Researcher: The target is a DUF2155 domain-containing protein: MTKLASMPLVTLAWAVAPVTAQAEECVQEKAVYVDMDNAYELRFEPMESESSVSNRFKLAVRNTNIVAEGVVMRSDDQLRADGRIMFECPEGDVTGADLRACTVWQGMVYASDLKGHIRALPGEGESAADRLFLPALGPSIQKSSLWGKGKATVAPWDVLSLKGCNQ

The starting antibody Fv, numbered sequentially along each chain, is: VH: EVQLQQSGVELVRAGSSVKMSCKASGYPFTDVDSNWVKQRPGQGLEWIGYNFEFLRFRTYNEKFKGKTTLTVDKSSNTAYMQLRSLTSEDSAVYFCARSHEKTKWNVFHYWGQGTTLTVSS VL: DIQMTQIPSSLSASLGDRVSISCRASQDVKRKLNWYQQKPDGTIKLLIYFSKKLESGVPSRFSGSGSGTDYSLTISNLEQEDIATYFCQQITIIMNTFGGGTKLEIK

Modeller: Every structure and binding effect here is a computer prediction, not a measurement.

Researcher: The first round is heavy-chain Asp31Tyr + Phe54Tyr + Arg56Asn with light-chain Phe50Arg. In that order, the old residues touch target Glu50 and Ser51; Met47, Val53, Arg56 and Val71; Glu91 and Gly92; and Ser75 and Asp76. What would you expect?

Modeller: Expect weaker binding, so the starting design remains the parent sequence. No reliable pose emerges. Removing the salt bridge to target Glu91 could contribute, but no single mutation can be blamed.

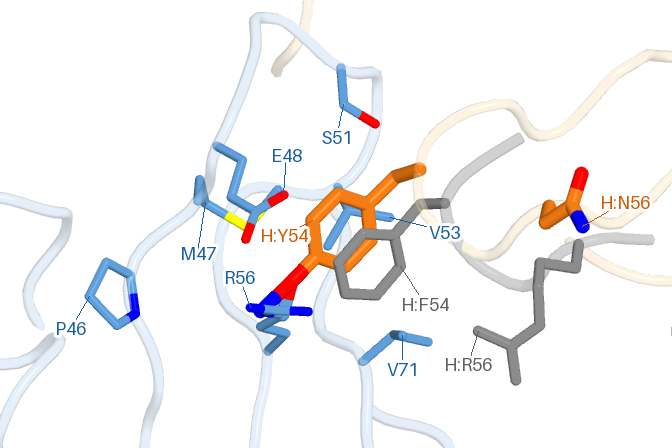
Heavy-chain Phe54Tyr + Arg56Asn, with old side chains gray, new ones orange, and target residues, including Met47, Val53 and Val71, blue. These views use one predicted model apiece and draw its polar contacts as dashes; the text goes by what most predictions agree on, which may be fewer bonds.

Researcher: Light-chain Ile93 rests against target Arg84. Is binding gained or reduced with Ile93Trp?

Modeller: Gained, by a large predicted margin, and this becomes the parent sequence. Tryptophan spreads across target Val71, Met73, Asp82, Gly83 and Arg84, and hydrogen-bonds to Asp82. Its broad ring probably covers a partly hydrophobic surface that isoleucine leaves exposed.

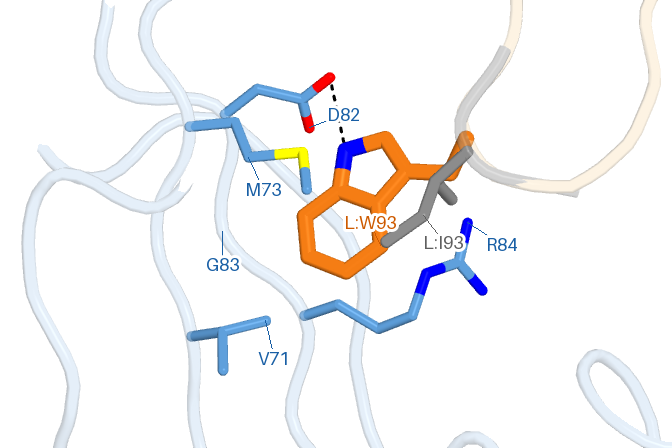
Light-chain Ile93Trp beside target Val71, Met73, Asp82 and Arg84.

Researcher: Could heavy-chain Phe52Leu + Phe57Leu + Arg58Tyr boost affinity? Phe52 contacts target Val53 and Met73, and Phe57 target Val94 and Leu99. Arg58 forms a salt bridge with target Asp93 and backbone hydrogen bonds with Gly92 and Val94.

Modeller: No, predicted binding falls sharply, and the parent sequence stays. The binder cannot be placed with confidence, so I can only suspect the combined loss of aromatic packing and a charge pair.

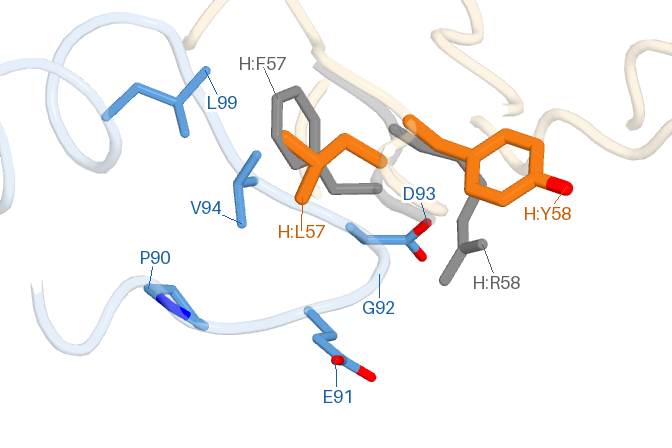
Heavy-chain Phe57Leu + Arg58Tyr with target Gly92, Asp93, Val94 and Leu99.

Researcher: Describe how heavy-chain Val32Pro + Phe52Ile + Thr59Ser + Thr103Leu compares with the parent sequence. Val32 has no stable contact, Phe52 meets target Val53 and Met73, Thr59 meets target Val94, and Thr103 grazes target Arg74 through Asp76.

Modeller: It is predicted to bind more weakly and is dropped. Leu103 settles against target Arg74, but Pro32 and Ile52 make no lasting contact, and Ser59 only skims the surface. The smaller residues at 52 and 59 probably give up useful hydrophobic packing.

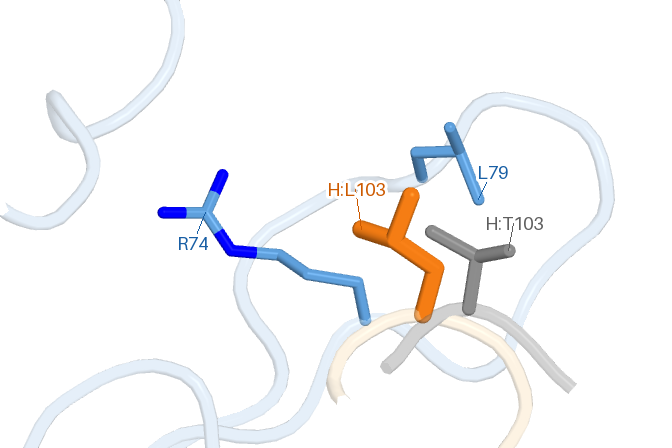
Heavy-chain Thr103Leu near target Arg74 and Leu79.

Researcher: Heavy-chain Phe54 lies against target Met47, Val53 and Arg56. What would you expect from Phe54Ala?

Modeller: Expect stronger binding, and the mutation is kept. Alanine still touches target Val53, while its backbone hydrogen-bonds to target Arg56. Removing the ring may let the loop sit more comfortably, even though some contacts elsewhere disappear.

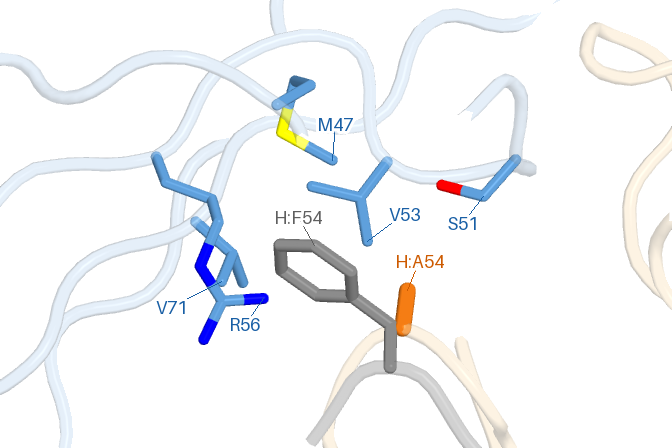
Heavy-chain Phe54Ala beside target Met47, Val53 and Arg56.

Researcher: Take heavy-chain Leu55Asn + Phe57His + Arg58Trp with light-chain Lys53Gly. Leu55 touches target Val71, Phe57 target Met86, Cys89 and Val94, and Arg58 target Gly92 through Val94. Lys53 pairs with target Asp77. Is binding gained or reduced?

Modeller: Greatly reduced in the prediction, so none is kept. There is no trustworthy pose to explain it, though making two hydrophobic residues more polar while removing two salt bridges is plausibly costly.

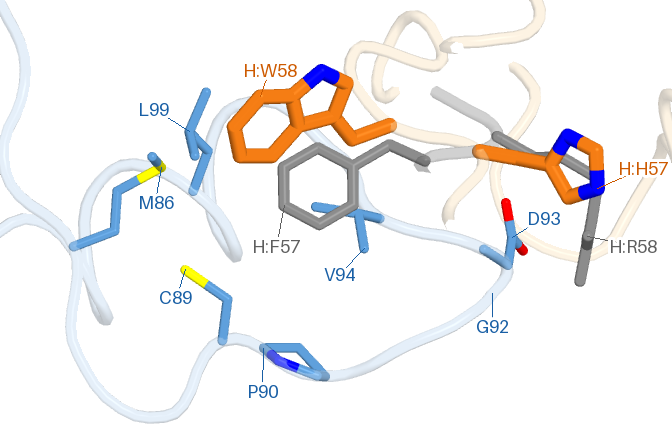
Heavy-chain Phe57His + Arg58Trp with target Met86, Cys89, Asp93 and Val94.

Researcher: Could heavy-chain Phe57Val + Thr103Tyr + Lys104His with light-chain Ile94Phe boost affinity? Phe57 has those same contacts, Thr103 brushes target Arg74 through Asp76, Lys104 touches target Asp76, and Ile94 target Leu99.

Modeller: Yes, predicted binding improves, and all four carry forward. Val57 meets target Glu91 and Val94, Tyr103 grazes target Arg74 and Leu79, and His104 touches target Ser75. Light-chain Phe94 covers Gly96, Leu99 and Arg100 on the target helix. That wider coverage may help, though its effect is not isolated.

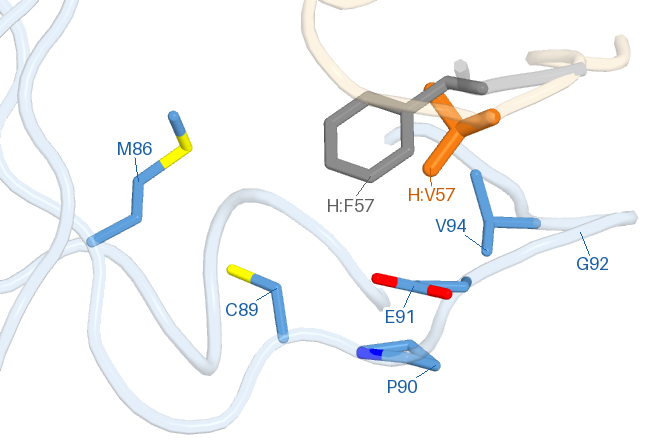
Heavy-chain Phe57Val among target Met86, Cys89, Glu91 and Val94.

Researcher: How does heavy-chain Glu101Pro + Trp105Val with light-chain Arg31Gly + Lys32Tyr compare with the parent sequence? Glu101 sits near target Glu50, and Trp105 against target Ser52 and Met73. Arg31 grazes target Asp77, while Lys32 bonds to target Ser75 and Asp82.

Modeller: It is predicted to bind more tightly and becomes the parent sequence. Pro101 and Val105 both hydrogen-bond to target Ser52 through their backbones, and Val105 still touches target Met73. Light-chain Tyr32 hydrogen-bonds to target Asp82, while Gly31 has no stable partner. Relieving repulsion between the glutamates may help CDR-H3 settle against this target loop.

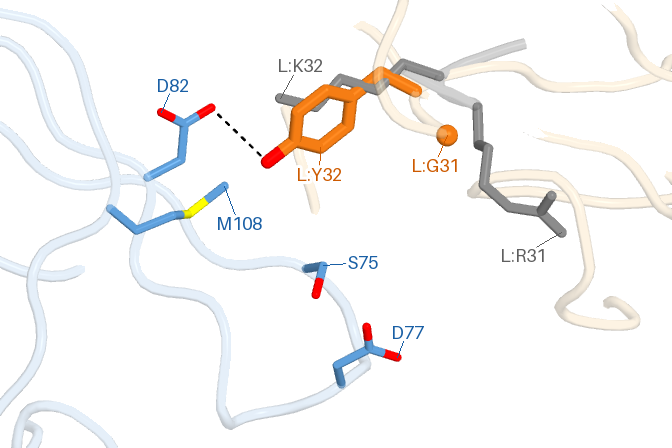
Light-chain Arg31Gly + Lys32Tyr near target Ser75, Asp77 and Asp82.

Researcher: What would you expect from heavy-chain Phe29Ser + Arg56Lys + Tyr103Arg with light-chain Tyr32Leu? Phe29 touches target Glu50, and Arg56 bonds to target Glu91 and Gly92. Tyr103 now hydrogen-bonds to target Ser52 and Asp76, and Tyr32 to target Asp82.

Modeller: Expect weaker binding, so the parent sequence stands. Arg103 gains a salt bridge to target Asp76, but Lys56 loses the one to target Glu91, and Ser29 and Leu32 scarcely reach their partners. These losses probably outweigh the gain. Keeping a charge does not guarantee keeping its salt bridge.

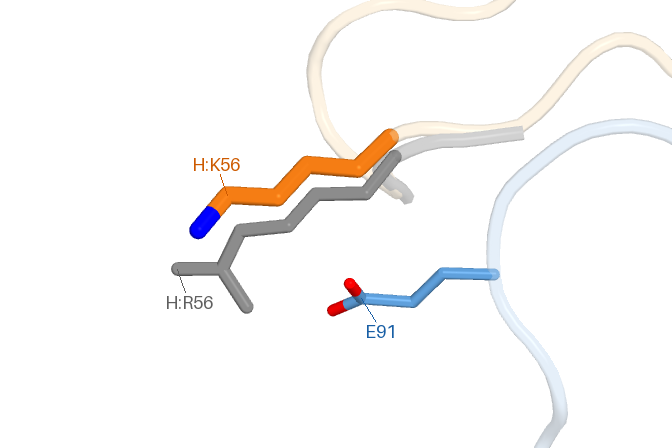
Heavy-chain Arg56Lys beside target Glu91.

Researcher: Is binding gained or reduced with heavy-chain Val57Ser + Arg58Gly + Tyr103His and light-chain Phe94Met? Val57 contacts target Val94 and Leu99, Arg58 target Gly92 through Val94, Tyr103 target Ser52 and Asp76, and Phe94 target Met86, Leu99 and Arg100.

Modeller: Predicted binding is much reduced, and the set is discarded. His103 preserves the tyrosine's contacts, and Met94 meets target Arg84 and Leu99. However, Ser57 makes only glancing contact, and Gly58 retains just the backbone bond to target Val94. A loosened CDR-H2 is the likeliest explanation.

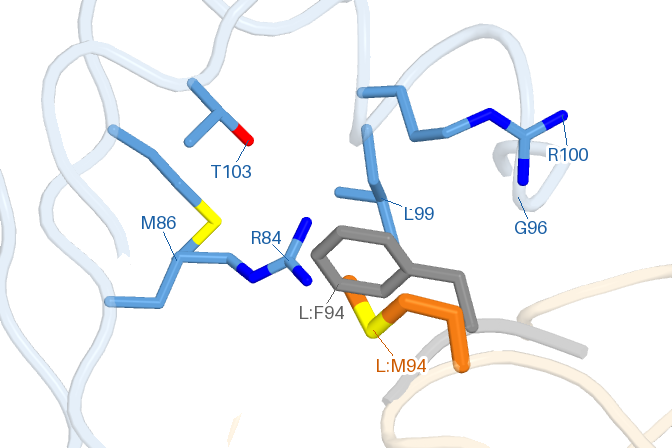
Light-chain Phe94Met among target Arg84, Met86, Leu99 and Arg100.

Researcher: Heavy-chain Val105 touches target Met73 and bonds through its backbone to target Ser52. Could Val105Glu boost affinity?

Modeller: No, predicted binding weakens, so valine stays. Glutamate keeps the target Met73 contact and adds a salt bridge to target Arg84, but heavy-chain positions 101 and 105 both lose their backbone bonds to target Ser52. The new pair probably cannot repay that loss and the cost of partly burying a charge.

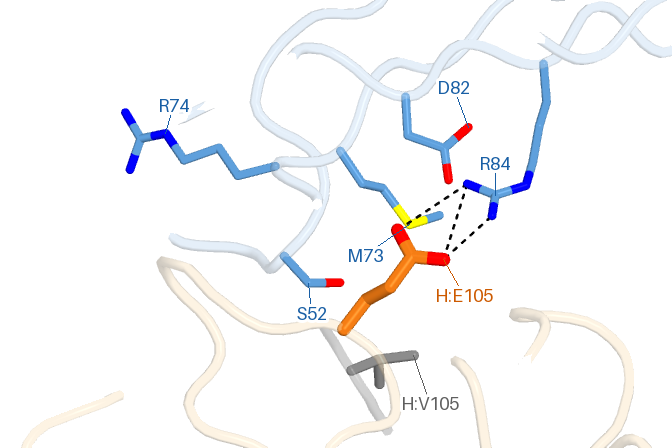
Heavy-chain Val105Glu with target Ser52, Met73 and Arg84.

Researcher: Heavy-chain Thr59 rests on target Val94 and Thr95. Describe how Thr59Leu compares with the parent sequence.

Modeller: It is predicted to bind about equally well and is not adopted. Leucine touches target Val94 and Leu99, apparently trading one contact for another, while gains and losses elsewhere may cancel.

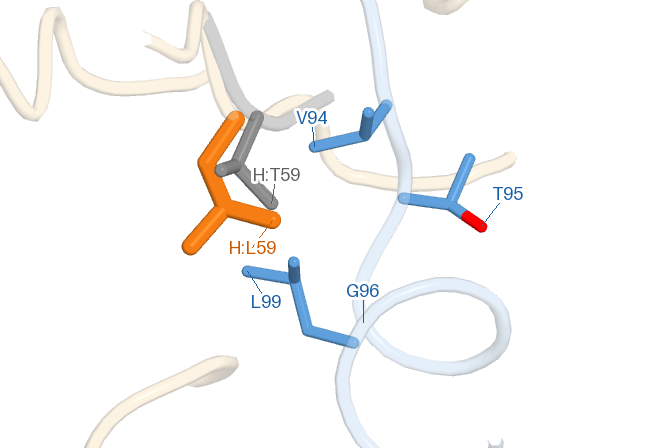
Heavy-chain Thr59Leu beside target Val94, Thr95 and Leu99.

Researcher: What would you expect from heavy-chain Asp31Gly with light-chain Lys53Ser + Phe94Leu? Asp31 grazes target Glu50, Lys53 forms a salt bridge with target Asp77, and Phe94 contacts target Met86, Leu99 and Arg100.

Modeller: Expect stronger binding, making this the parent sequence. Ser53 hydrogen-bonds to both the backbone and side chain of target Asp77, and Leu94 lies against target Arg84 and Leu99. Gly31 still only brushes target Glu50. The serine's close fit and the removal of an acid near that glutamate could both help.

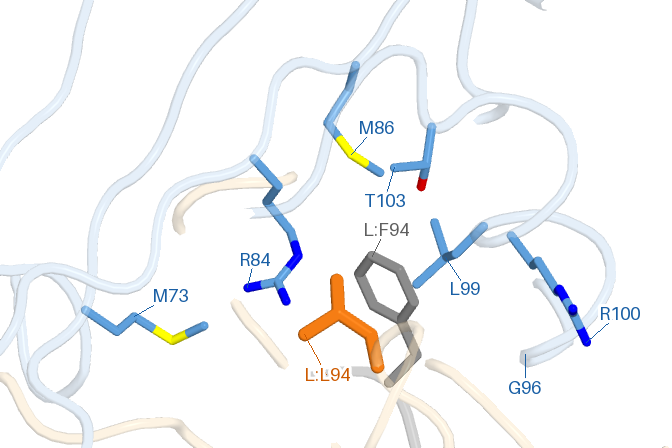
Light-chain Phe94Leu among target Arg84, Met86, Leu99 and Arg100.

Researcher: Is binding gained or reduced with heavy-chain Thr30Ile + Val57Thr + Tyr103Lys + Val105Pro? Thr30 has no stable contact, Val57 touches target Val94 and Leu99, Tyr103 now meets target Arg74, and Val105 target Ser52 and Met73.

Modeller: Sharply reduced in the prediction, so the parent sequence holds. Ile30 grazes target Glu50, Lys103 pairs with target Asp76, and Pro105 keeps valine's contacts. Heavy-chain positions 57 and 59 lose target Leu99, and light-chain Tyr32 loses its bond to target Asp82. Those losses may matter, but do not clearly explain so large a drop.

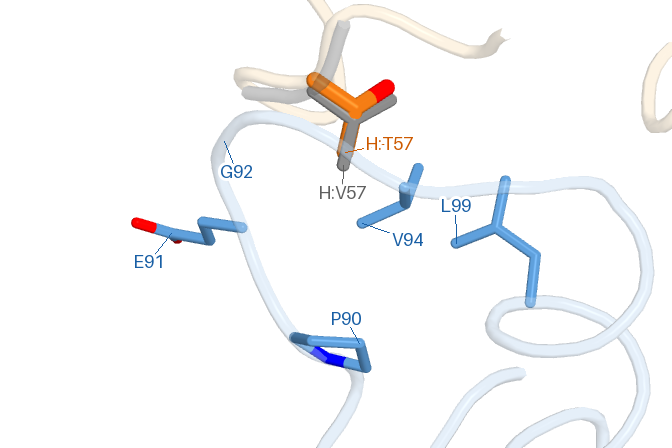
Heavy-chain Val57Thr near target Glu91, Val94 and Leu99.

Researcher: Could heavy-chain Lys102Ser + His104Leu with light-chain Tyr32Gln boost affinity? Lys102 makes backbone bonds to target Ser51 and Arg74 and lies along target Val53 and Ser54. His104 contacts target Met73 and Arg74, and Tyr32 target Asp82 and Gln106.

Modeller: No, predicted binding is far weaker, and the mutations are dropped. The pose shifts, Ser102 disengages, Leu104 touches target Arg74 without histidine's backbone bond, and Gln32 hardly reaches the target. The replaced residues probably help hold the binder in position together.

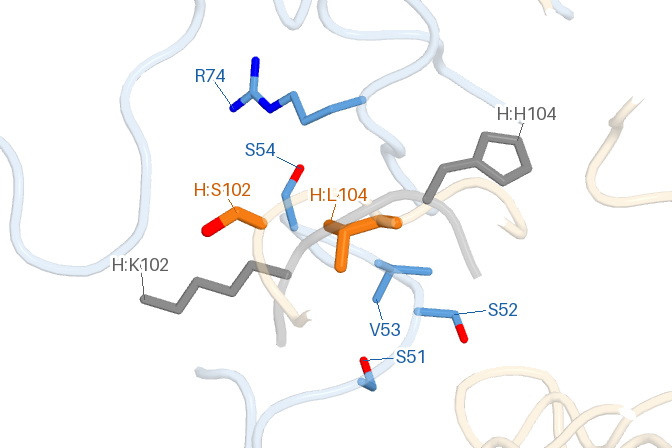
Heavy-chain Lys102Ser + His104Leu near target Ser51, Val53 and Arg74, with the old binder overlaid on the new pose.

Researcher: How does heavy-chain Gly31Tyr + Glu53Leu + Val105Arg compare with the parent sequence? Gly31 brushes target Glu50, Glu53 brushes target Ser49, and Val105 sits against target Ser52 and Met73.

Modeller: It is predicted to bind far more weakly and is set aside. Tyr31 reaches target Ser51 and Ser52, Leu53 has no stable partner, and Arg105 keeps only target Met73. The binder shifts, and heavy-chain Val57 and Thr59 lose target Leu99. Added bulk at 31 or charge at 105 may be responsible.

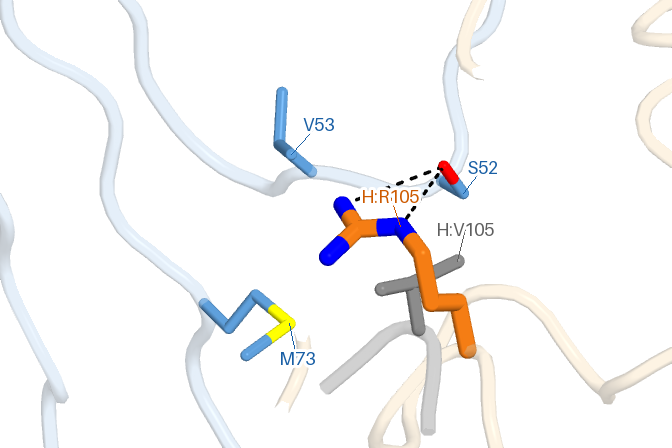
Heavy-chain Val105Arg beside target Ser52, Val53 and Met73.

Researcher: Which design is best overall?

Modeller: The one carrying heavy-chain Asp31Gly + Phe54Ala + Phe57Val + Glu101Pro + Thr103Tyr + Lys104His + Trp105Val and light-chain Arg31Gly + Lys32Tyr + Lys53Ser + Ile93Trp + Ile94Leu. It is predicted to bind far better than the start, with a confidently modelled interface. Its sequence is: VH: EVQLQQSGVELVRAGSSVKMSCKASGYPFTGVDSNWVKQRPGQGLEWIGYNFEALRVRTYNEKFKGKTTLTVDKSSNTAYMQLRSLTSEDSAVYFCARSHPKYHVNVFHYWGQGTTLTVSS VL: DIQMTQIPSSLSASLGDRVSISCRASQDVKGYLNWYQQKPDGTIKLLIYFSKSLESGVPSRFSGSGSGTDYSLTISNLEQEDIATYFCQQITWLMNTFGGGTKLEIK

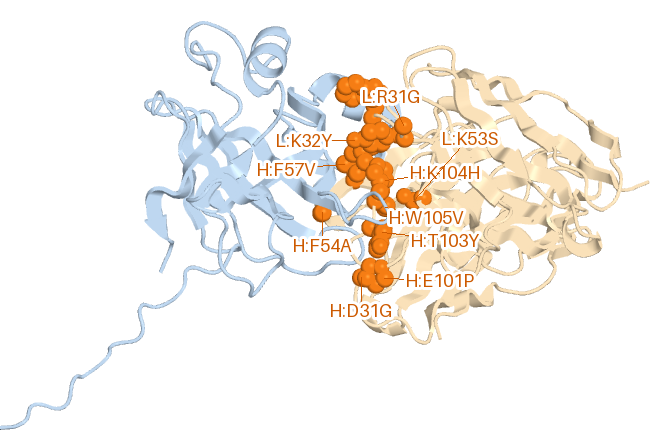
The final complex, with the target pale blue, the binder pale orange and side chains that differ from the start as orange spheres.

Researcher: What does this target want from a binder?

Modeller: The predictions favor a heavy-chain CDR-H2 whose backbone pairs with target Gly92 and Val94, with arginines at 56 and 58 meeting target Glu91 and Asp93. Heavy-chain Phe52, Leu55 and Val57 supply hydrophobic packing, while 54 does better as a small alanine. In CDR-H3, Lys102 and His104 bond to the backbone of target Arg74, and uncharged Val105 covers target Met73.

On the light chain, tryptophan at 93 gives the clearest single predicted gain, although in the final model it has moved to target Arg100, Thr103 and Gln106. Tyr32 and Ser53 offer hydrogen bonds to target Asp82 and Asp77, and a hydrophobic residue at 94 meets target Leu99.

The predictions argue against losing heavy-chain Phe52, Arg58 or Lys102, making heavy-chain 57 polar, putting a charge at heavy-chain 105, or replacing light-chain Tyr32. Most of those warnings come from combined mutations, so each position's share is uncertain. An added salt bridge does not appear to be worth disturbing backbone bonds and packing already in place.